The target is Immunity protein 50 from Pedobacter, or possibly one domain of it.

Target sequence: MTVFTFKDWVLSVDHESTKFTYTAVENGSAEDCNCNDCLNYIQNRNNIFPEQVKNLFNQLGIDYHKESEVWRMYKENDGTHRYSLIFHFKGSFEGTDCLALLNESQTIKLNPITDFFKIGFTNGNDLTYFKDKNDLVQIEIEINIPWVIENTLESEW

Starting binder, a minibinder: NDEEYKKLLEIIEKFGEELKELKEKDEEEMIEVAKEETFNIIHMIRSSKLDKETKKELFIALAEVLAELGLTELASGLLHFMRHFFR

Predicted starting complex, target first:
Amino acid sequence: MTVFTFKDWVLSVDHESTKFTYTAVENGSAEDCNCNDCLNYIQNRNNIFPEQVKNLFNQLGIDYHKESEVWRMYKENDGTHRYSLIFHFKGSFEGTDCLALLNESQTIKLNPITDFFKIGFTNGNDLTYFKDKNDLVQIEIEINIPWVIENTLESEW
Amino acid sequence: NDEEYKKLLEIIEKFGEELKELKEKDEEEMIEVAKEETFNIIHMIRSSKLDKETKKELFIALAEVLAELGLTELASGLLHFMRHFFR
């Protein structure tokens, strides 16, 4: 187990187990979909992760190309599209649980990294690549990205 | 658990009623509320301790509310999420 700090969180990770799991995954969820929203995500994916998040993912053993889930929710007023992402690592965390206030009709509480990238942690295994579903931290990401494939394919929403 | 299911179903039904009222008064506000609250409700359903079949029922109920109000692209986004969630 490797222990380190990210923002206000203390993260404990089994890096070897996490890296092994992601190495065994062939594609991120977007490649399995082939819808326009996922194609747009694939075209953006190499350019949208902040350097500090790439560094975090390297410390965790996560391949940022291999999201467990990617989902376009809607088009923002500024023309960017709001996407939700899920990743996991084997380990634990101390700090704010991004879903702790959700049950009282609150929004999820994510930490902004940039104007367009927010991240948080919770305990969860939704759509995880990990065969052993115990001791998983679920990474919740919201990101706003431009439409970069053919404009005729862009949703009005 | 039955109580968590009933709570989430009630949230979806109240959401639908709220959107109906907003649609008659200010459709642009209705759309903005729909976008944000749909996202929150999806996270509530996903993070619940209900089994996958019960979660599927709730996602379908939410999609039906959205579709009834003419929010077909938002409903389609939810169906896309469901395909991944239930693989």

Every structure and every verdict on binding here comes from computation rather than experiment.

## Mutant 1: M44E

The first edit is M to E at position 44, in the binder's second helix, where methionine rests against the target's L102. It is worth a look, because it is predicted to impair binding.

Glutamate only grazes the target's L101, S105 and Q106. A charged group is probably a poor replacement for a greasy side chain beside leucine. The starting design remains the template, the best design so far.

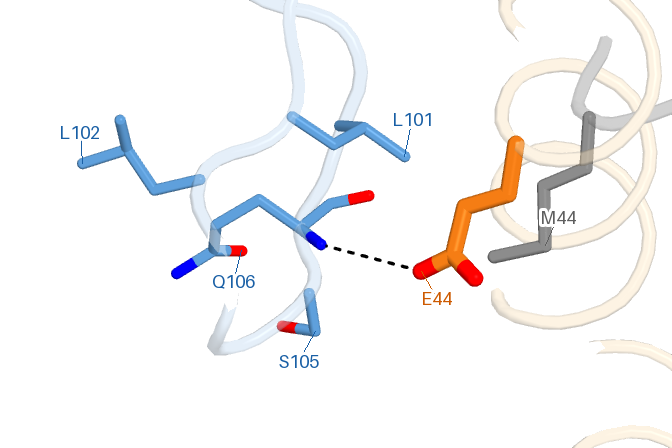
M44E near the target's L101, L102, S105 and Q106, with the old side chain in gray, the new one in orange and target residues in blue. Each close-up shows one of several predicted models, with close polar atoms joined by dashes; the text goes by what most predictions agree on, which may be fewer bonds.

## Mutant 2: F85T

In the fourth helix, F85 packs against the target's L127. Following the edit of F to T at position 85, the modelled complex shows impaired binding.

Threonine hydrogen-bonds to the target's E69 but gives up L127. The new bond apparently cannot make up for losing a large ring, and the edit is dropped.

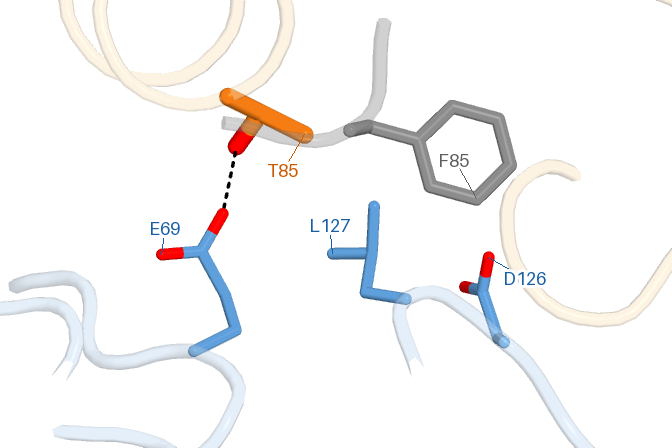
F85T with the target's E69, D126 and L127.

## Mutant 3: E36K and L71I

This mutant combines E to K at position 36 with L to I at position 71. E36 forms a salt bridge with the target's R82, while L71, in a binder loop, leans on the target's W157. With these edits, the binder likely ranks below the template.

Neither new residue holds a steady contact, and the binder's F39 also loses R82. Charge reversal or the altered loop packing could be responsible, and both edits are discarded.

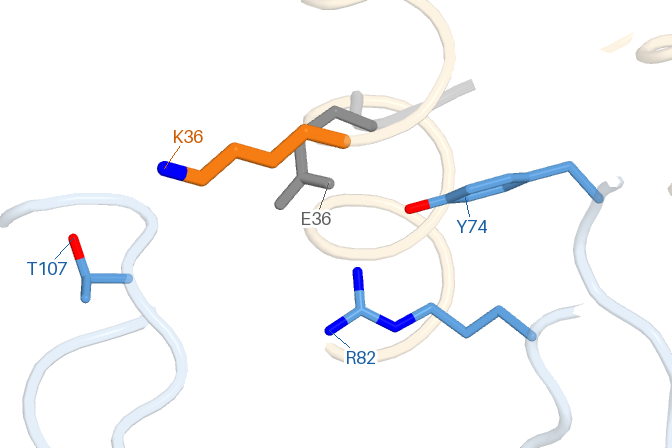
E36K with the target's Y74, R82 and T107.

## Mutant 4: K35Y

Next comes K to Y at position 35, in the second helix. Lysine lies against the target's Y74 and W157 and hydrogen-bonds to the backbone of its K75. Here's the takeaway: predicted binding deteriorates sharply.

Tyrosine keeps only the Y74 contact. Nearby, the binder's E36 and F39 both let go of the target's R82. A rigid ring seems unable to fill in for lysine's flexible stem and charged tip, so K35 stays.

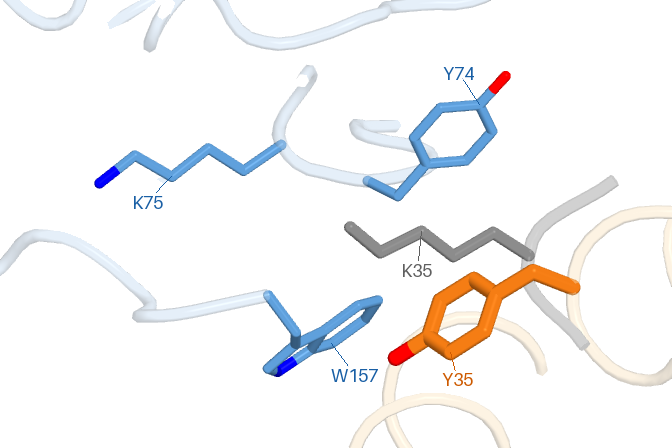
K35Y with the target's Y74, K75 and W157.

## Mutant 5: E73H

E73, in the binder's fourth helix, packs on the target's W157 and hydrogen-bonds to its backbone. When E to H at position 73 is introduced into the template, computed binding is weakened.

Histidine retains the packing without the hydrogen bond, suggesting that an acidic group offers something here that the ring does not. The template is unchanged.

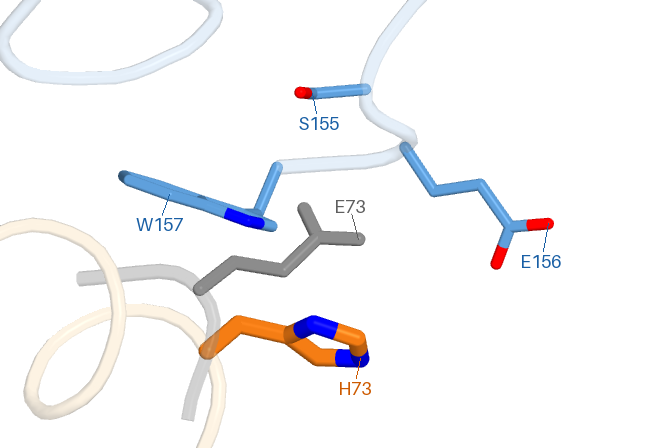
E73H with the target's S155, E156 and W157.

## Mutant 6: E73D and R83P

Two edits arrive in the fourth helix: E to D at position 73, which packs and bonds with the target's W157, and R to P at position 83, which brushes its C33. The pair is worth a look, because it is expected to impair binding.

Aspartate touches W157 but loses the hydrogen bond, and proline makes no lasting contact. Proline tends to disrupt helices, making it a plausible culprit, though the two effects cannot be separated. Neither edit is kept.

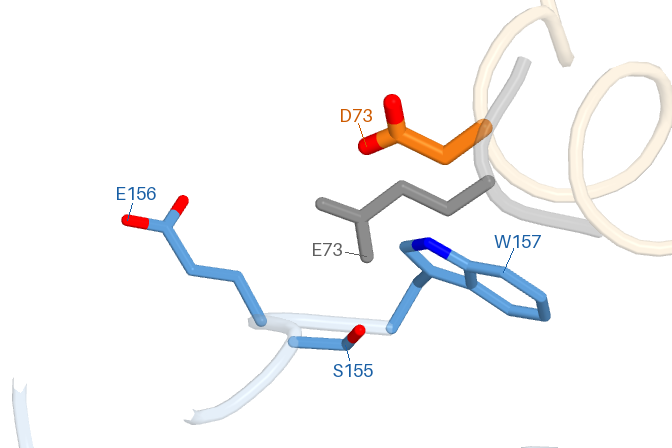
E73D with the target's S155, E156 and W157.

## Mutant 7: E73D and F85Y

Here E to D at position 73 is paired with F to Y at position 85. The original residues contact the target's W157 and L127, respectively. Following these edits, the complex shows improved binding in the prediction.

D73 now forms a salt bridge with the target's R72, hydrogen-bonds to its K75 backbone and packs on its Y74 and W157. Y85 keeps L127, and the binder's H80 gains a bond to the R72 backbone. These gains plausibly outweigh the loss of the binder's K35 hydrogen bond and E36 salt bridge.

Aspartate behaved differently alongside proline, so context matters and neither edit earns sole credit. This mutant becomes the template.

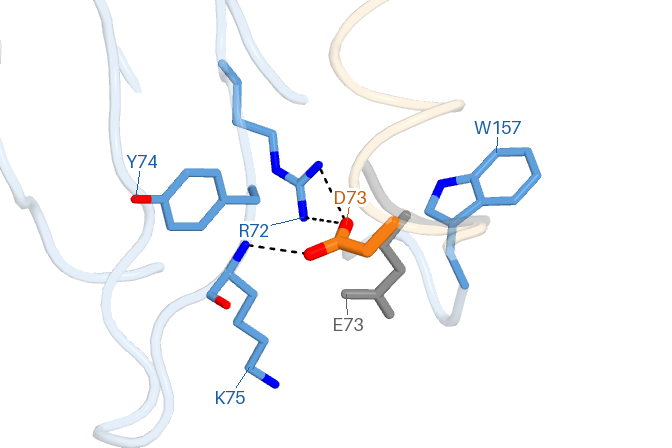
E73D with the target's R72, Y74, K75 and W157, the old binder laid onto the new pose.

## Mutant 8: S47K

The edit is S to K at position 47, in the second helix, where serine scarcely reaches the target's L102. With lysine, the binder likely ranks above the template.

K47 packs on the target's L99, although the binder's Y85 slips off L127. The benefit probably comes from reach, since lysine's hydrocarbon stem can cover a leucine that serine cannot. K47 joins the template.

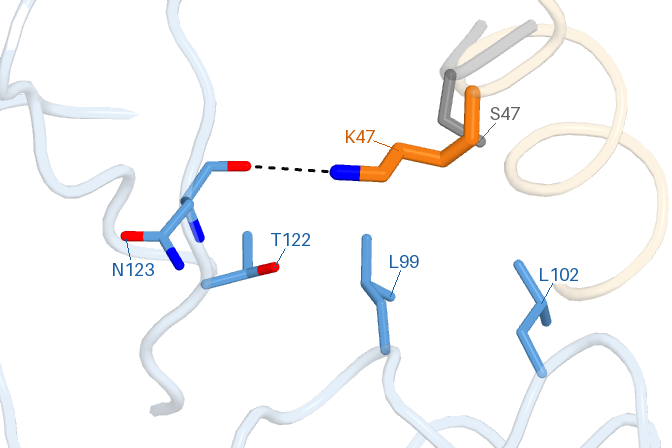
S47K with the target's L99, L102, T122 and N123.

## Mutant 9: G77I and H80W

This mutant makes G to I at position 77 and H to W at position 80, both in the fourth helix. G77 sits lightly against the target's W71, R72 and M73. H80 packs on its C35, W71 and R72 and bonds to the R72 backbone. Here's the takeaway for the pair: modelled binding deteriorates badly.

The binder shifts position. I77 meets W157, W80 keeps C35 and W71 but loses R72, and the binder's D73 loses its salt bridge. The added bulk may be too much so close to the target's strand, though either edit could be to blame. Both are dropped.

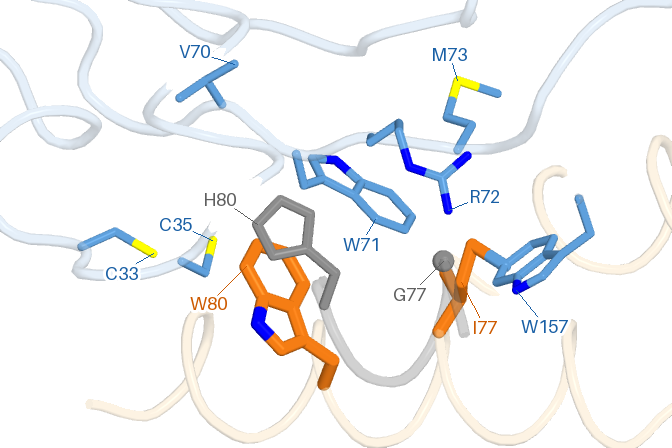
H80W and G77I with the target's C33, C35, V70, W71, R72, M73 and W157.

## Mutant 10: L74I and F81Q

Also in the fourth helix, L74 packs on the target's Y74, and F81 on its W71. When L to I at position 74 and F to Q at position 81 are introduced together, predicted binding is improved.

I74 only skims the target's M73 and Y74, while Q81 still lies on W71. The gains appear among their neighbors: the binder's S76 hydrogen-bonds to R72, R83 packs on C33 and H84 reaches V70. The helix may settle more comfortably, but neither edit is tested alone. Both enter the template.

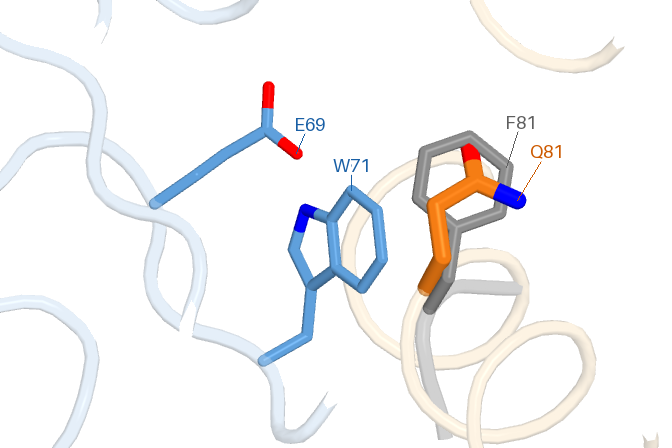
F81Q with the target's E69 and W71.

## Mutant 11: I74Y

Now comes I to Y at position 74, where the binder's isoleucine lightly touches the target's M73 and Y74. This edit is worth a look, because it is predicted to impair binding severely.

The new ring packs on the target's W157, but the binder loses H43's contact with L99, R46's salt bridge to E69 and D73's backbone bond to R72. A large ring here seems to unsettle contacts on both helices, so I74 stays.

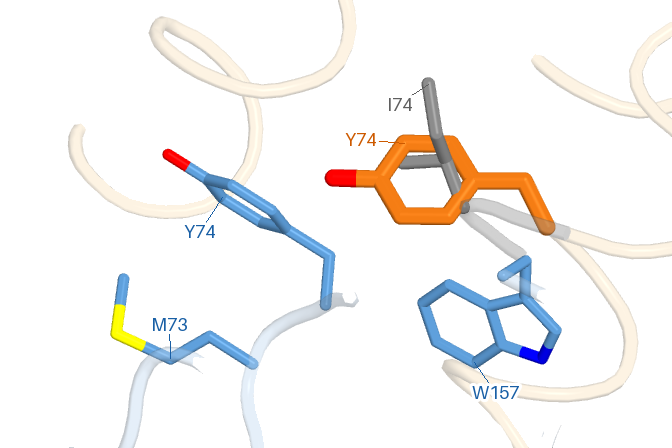
I74Y with the target's M73, Y74 and W157, the old binder laid onto the new pose.

## Mutant 12: E32P

E32, in the binder's second helix, makes only glancing contact with the target's N77. Following E to P at position 32, the modelled complex shows essentially unchanged binding.

Proline has no steady target contact, and the binder's K35 and F39 adjust theirs. This position probably contributes little to the interface. The template keeps E32.

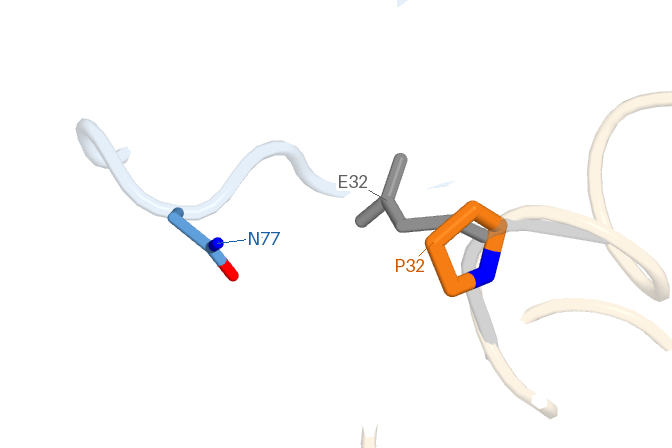
E32P with the target's N77.

## Mutant 13: K47E

K to E at position 47 reverses the charge of the binder residue resting on the target's L99. With this edit, the binder likely ranks alongside the template.

Glutamate still packs on L99, despite sitting near the target's similarly charged D126. That supports the idea that length matters more than charge here. With no clear gain, K47 stays.

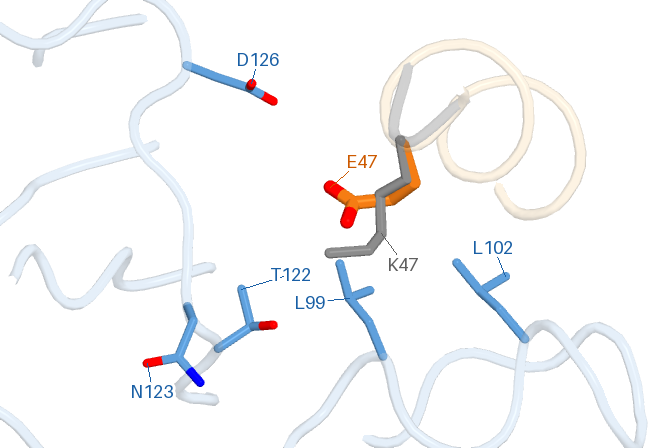
K47E with the target's L99, L102, T122, N123 and D126.

## Mutant 14: H43I

The edit is H to I at position 43, in the second helix. Histidine nestles among the target's L99, L102 and I108 while hydrogen-bonding to its E140. Here's the takeaway: computed binding deteriorates.

Isoleucine keeps all that packing but cannot bond to E140, and the binder's R46 swaps its salt bridge from E69 to E140. Histidine probably suits this spot because it serves greasy and acidic neighbors at once. The template retains it.

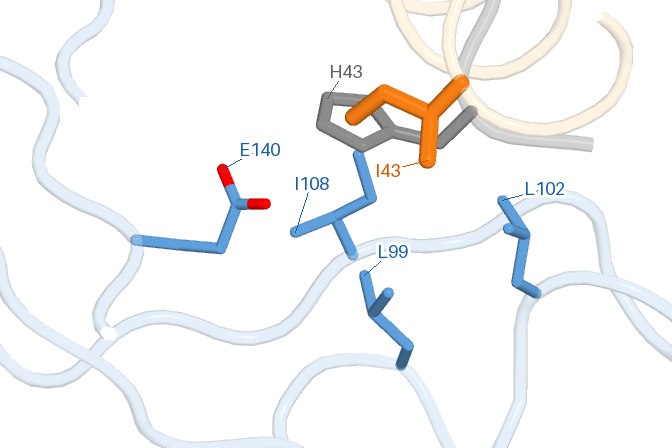
H43I with the target's L99, L102, I108 and E140.

## Mutant 15: Q81E

The binder's Q81 lies against the target's W71. When Q to E at position 81 is introduced into the template, binding is predicted to weaken.

Glutamate still packs on W71 and even hydrogen-bonds to it, but brings a negative charge close to the target's E69. The binder's R46 also loses its salt bridge to E69. Since the side chain's shape hardly changes, repulsion is the likely cause, and the edit is dropped.

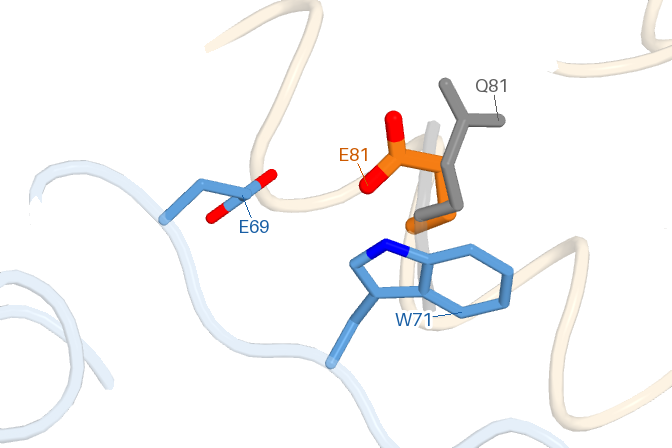
Q81E with the target's E69 and W71.

## What this target wants

The best design is mutant 10, carrying S47K, E73D, L74I, F81Q and F85Y. Its interface is confidently modelled, and it is predicted to bind far better than the starting design.

Final sequence: NDEEYKKLLEIIEKFGEELKELKEKDEEEMIEVAKEETFNIIHMIRKSKLDKETKKELFIALAEVLAELGLTDIASGLLHQMRHYFR

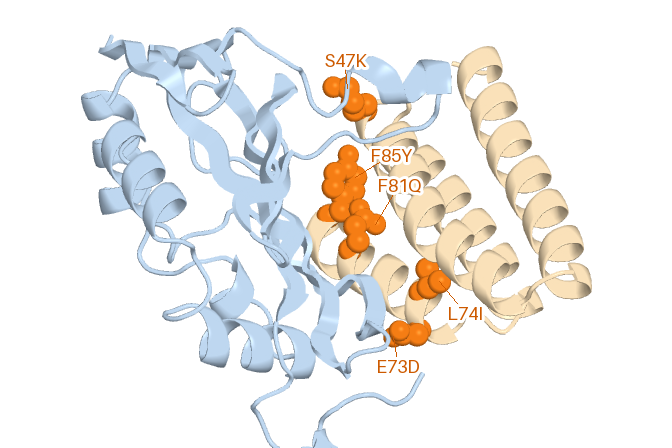
The final complex, with the target in pale blue, the binder in pale orange and side chains that differ from the start as orange spheres.

On the binder's second helix, the predictions favor lysine at 35 against the target's Y74, a greasy residue at 44 against L102, and a long side chain of either charge at 47 against L99. Histidine at 43 combines packing with a bond to the target's E140. The binder's F39, which covers W71, M73 and Y74, and R46, which pairs with E69 and D126, also carry the interface, though neither is edited.

On the fourth helix, the favored combination has aspartate at 73 by the target's R72, a modest aliphatic residue at 74, neutral glutamine at 81 on W71, and an aromatic at 85, although that ring holds no steady contact in the final model. The binder's S76, H80 and H84 add hydrogen bonds to the target's strand at R72 and V70.

The largest predicted losses come from tyrosine at binder position 35 or 74 and from enlarging 77 and 80 together. The models also argue against acids at 44 and 81, isoleucine at 43, histidine at 73 and threonine at 85.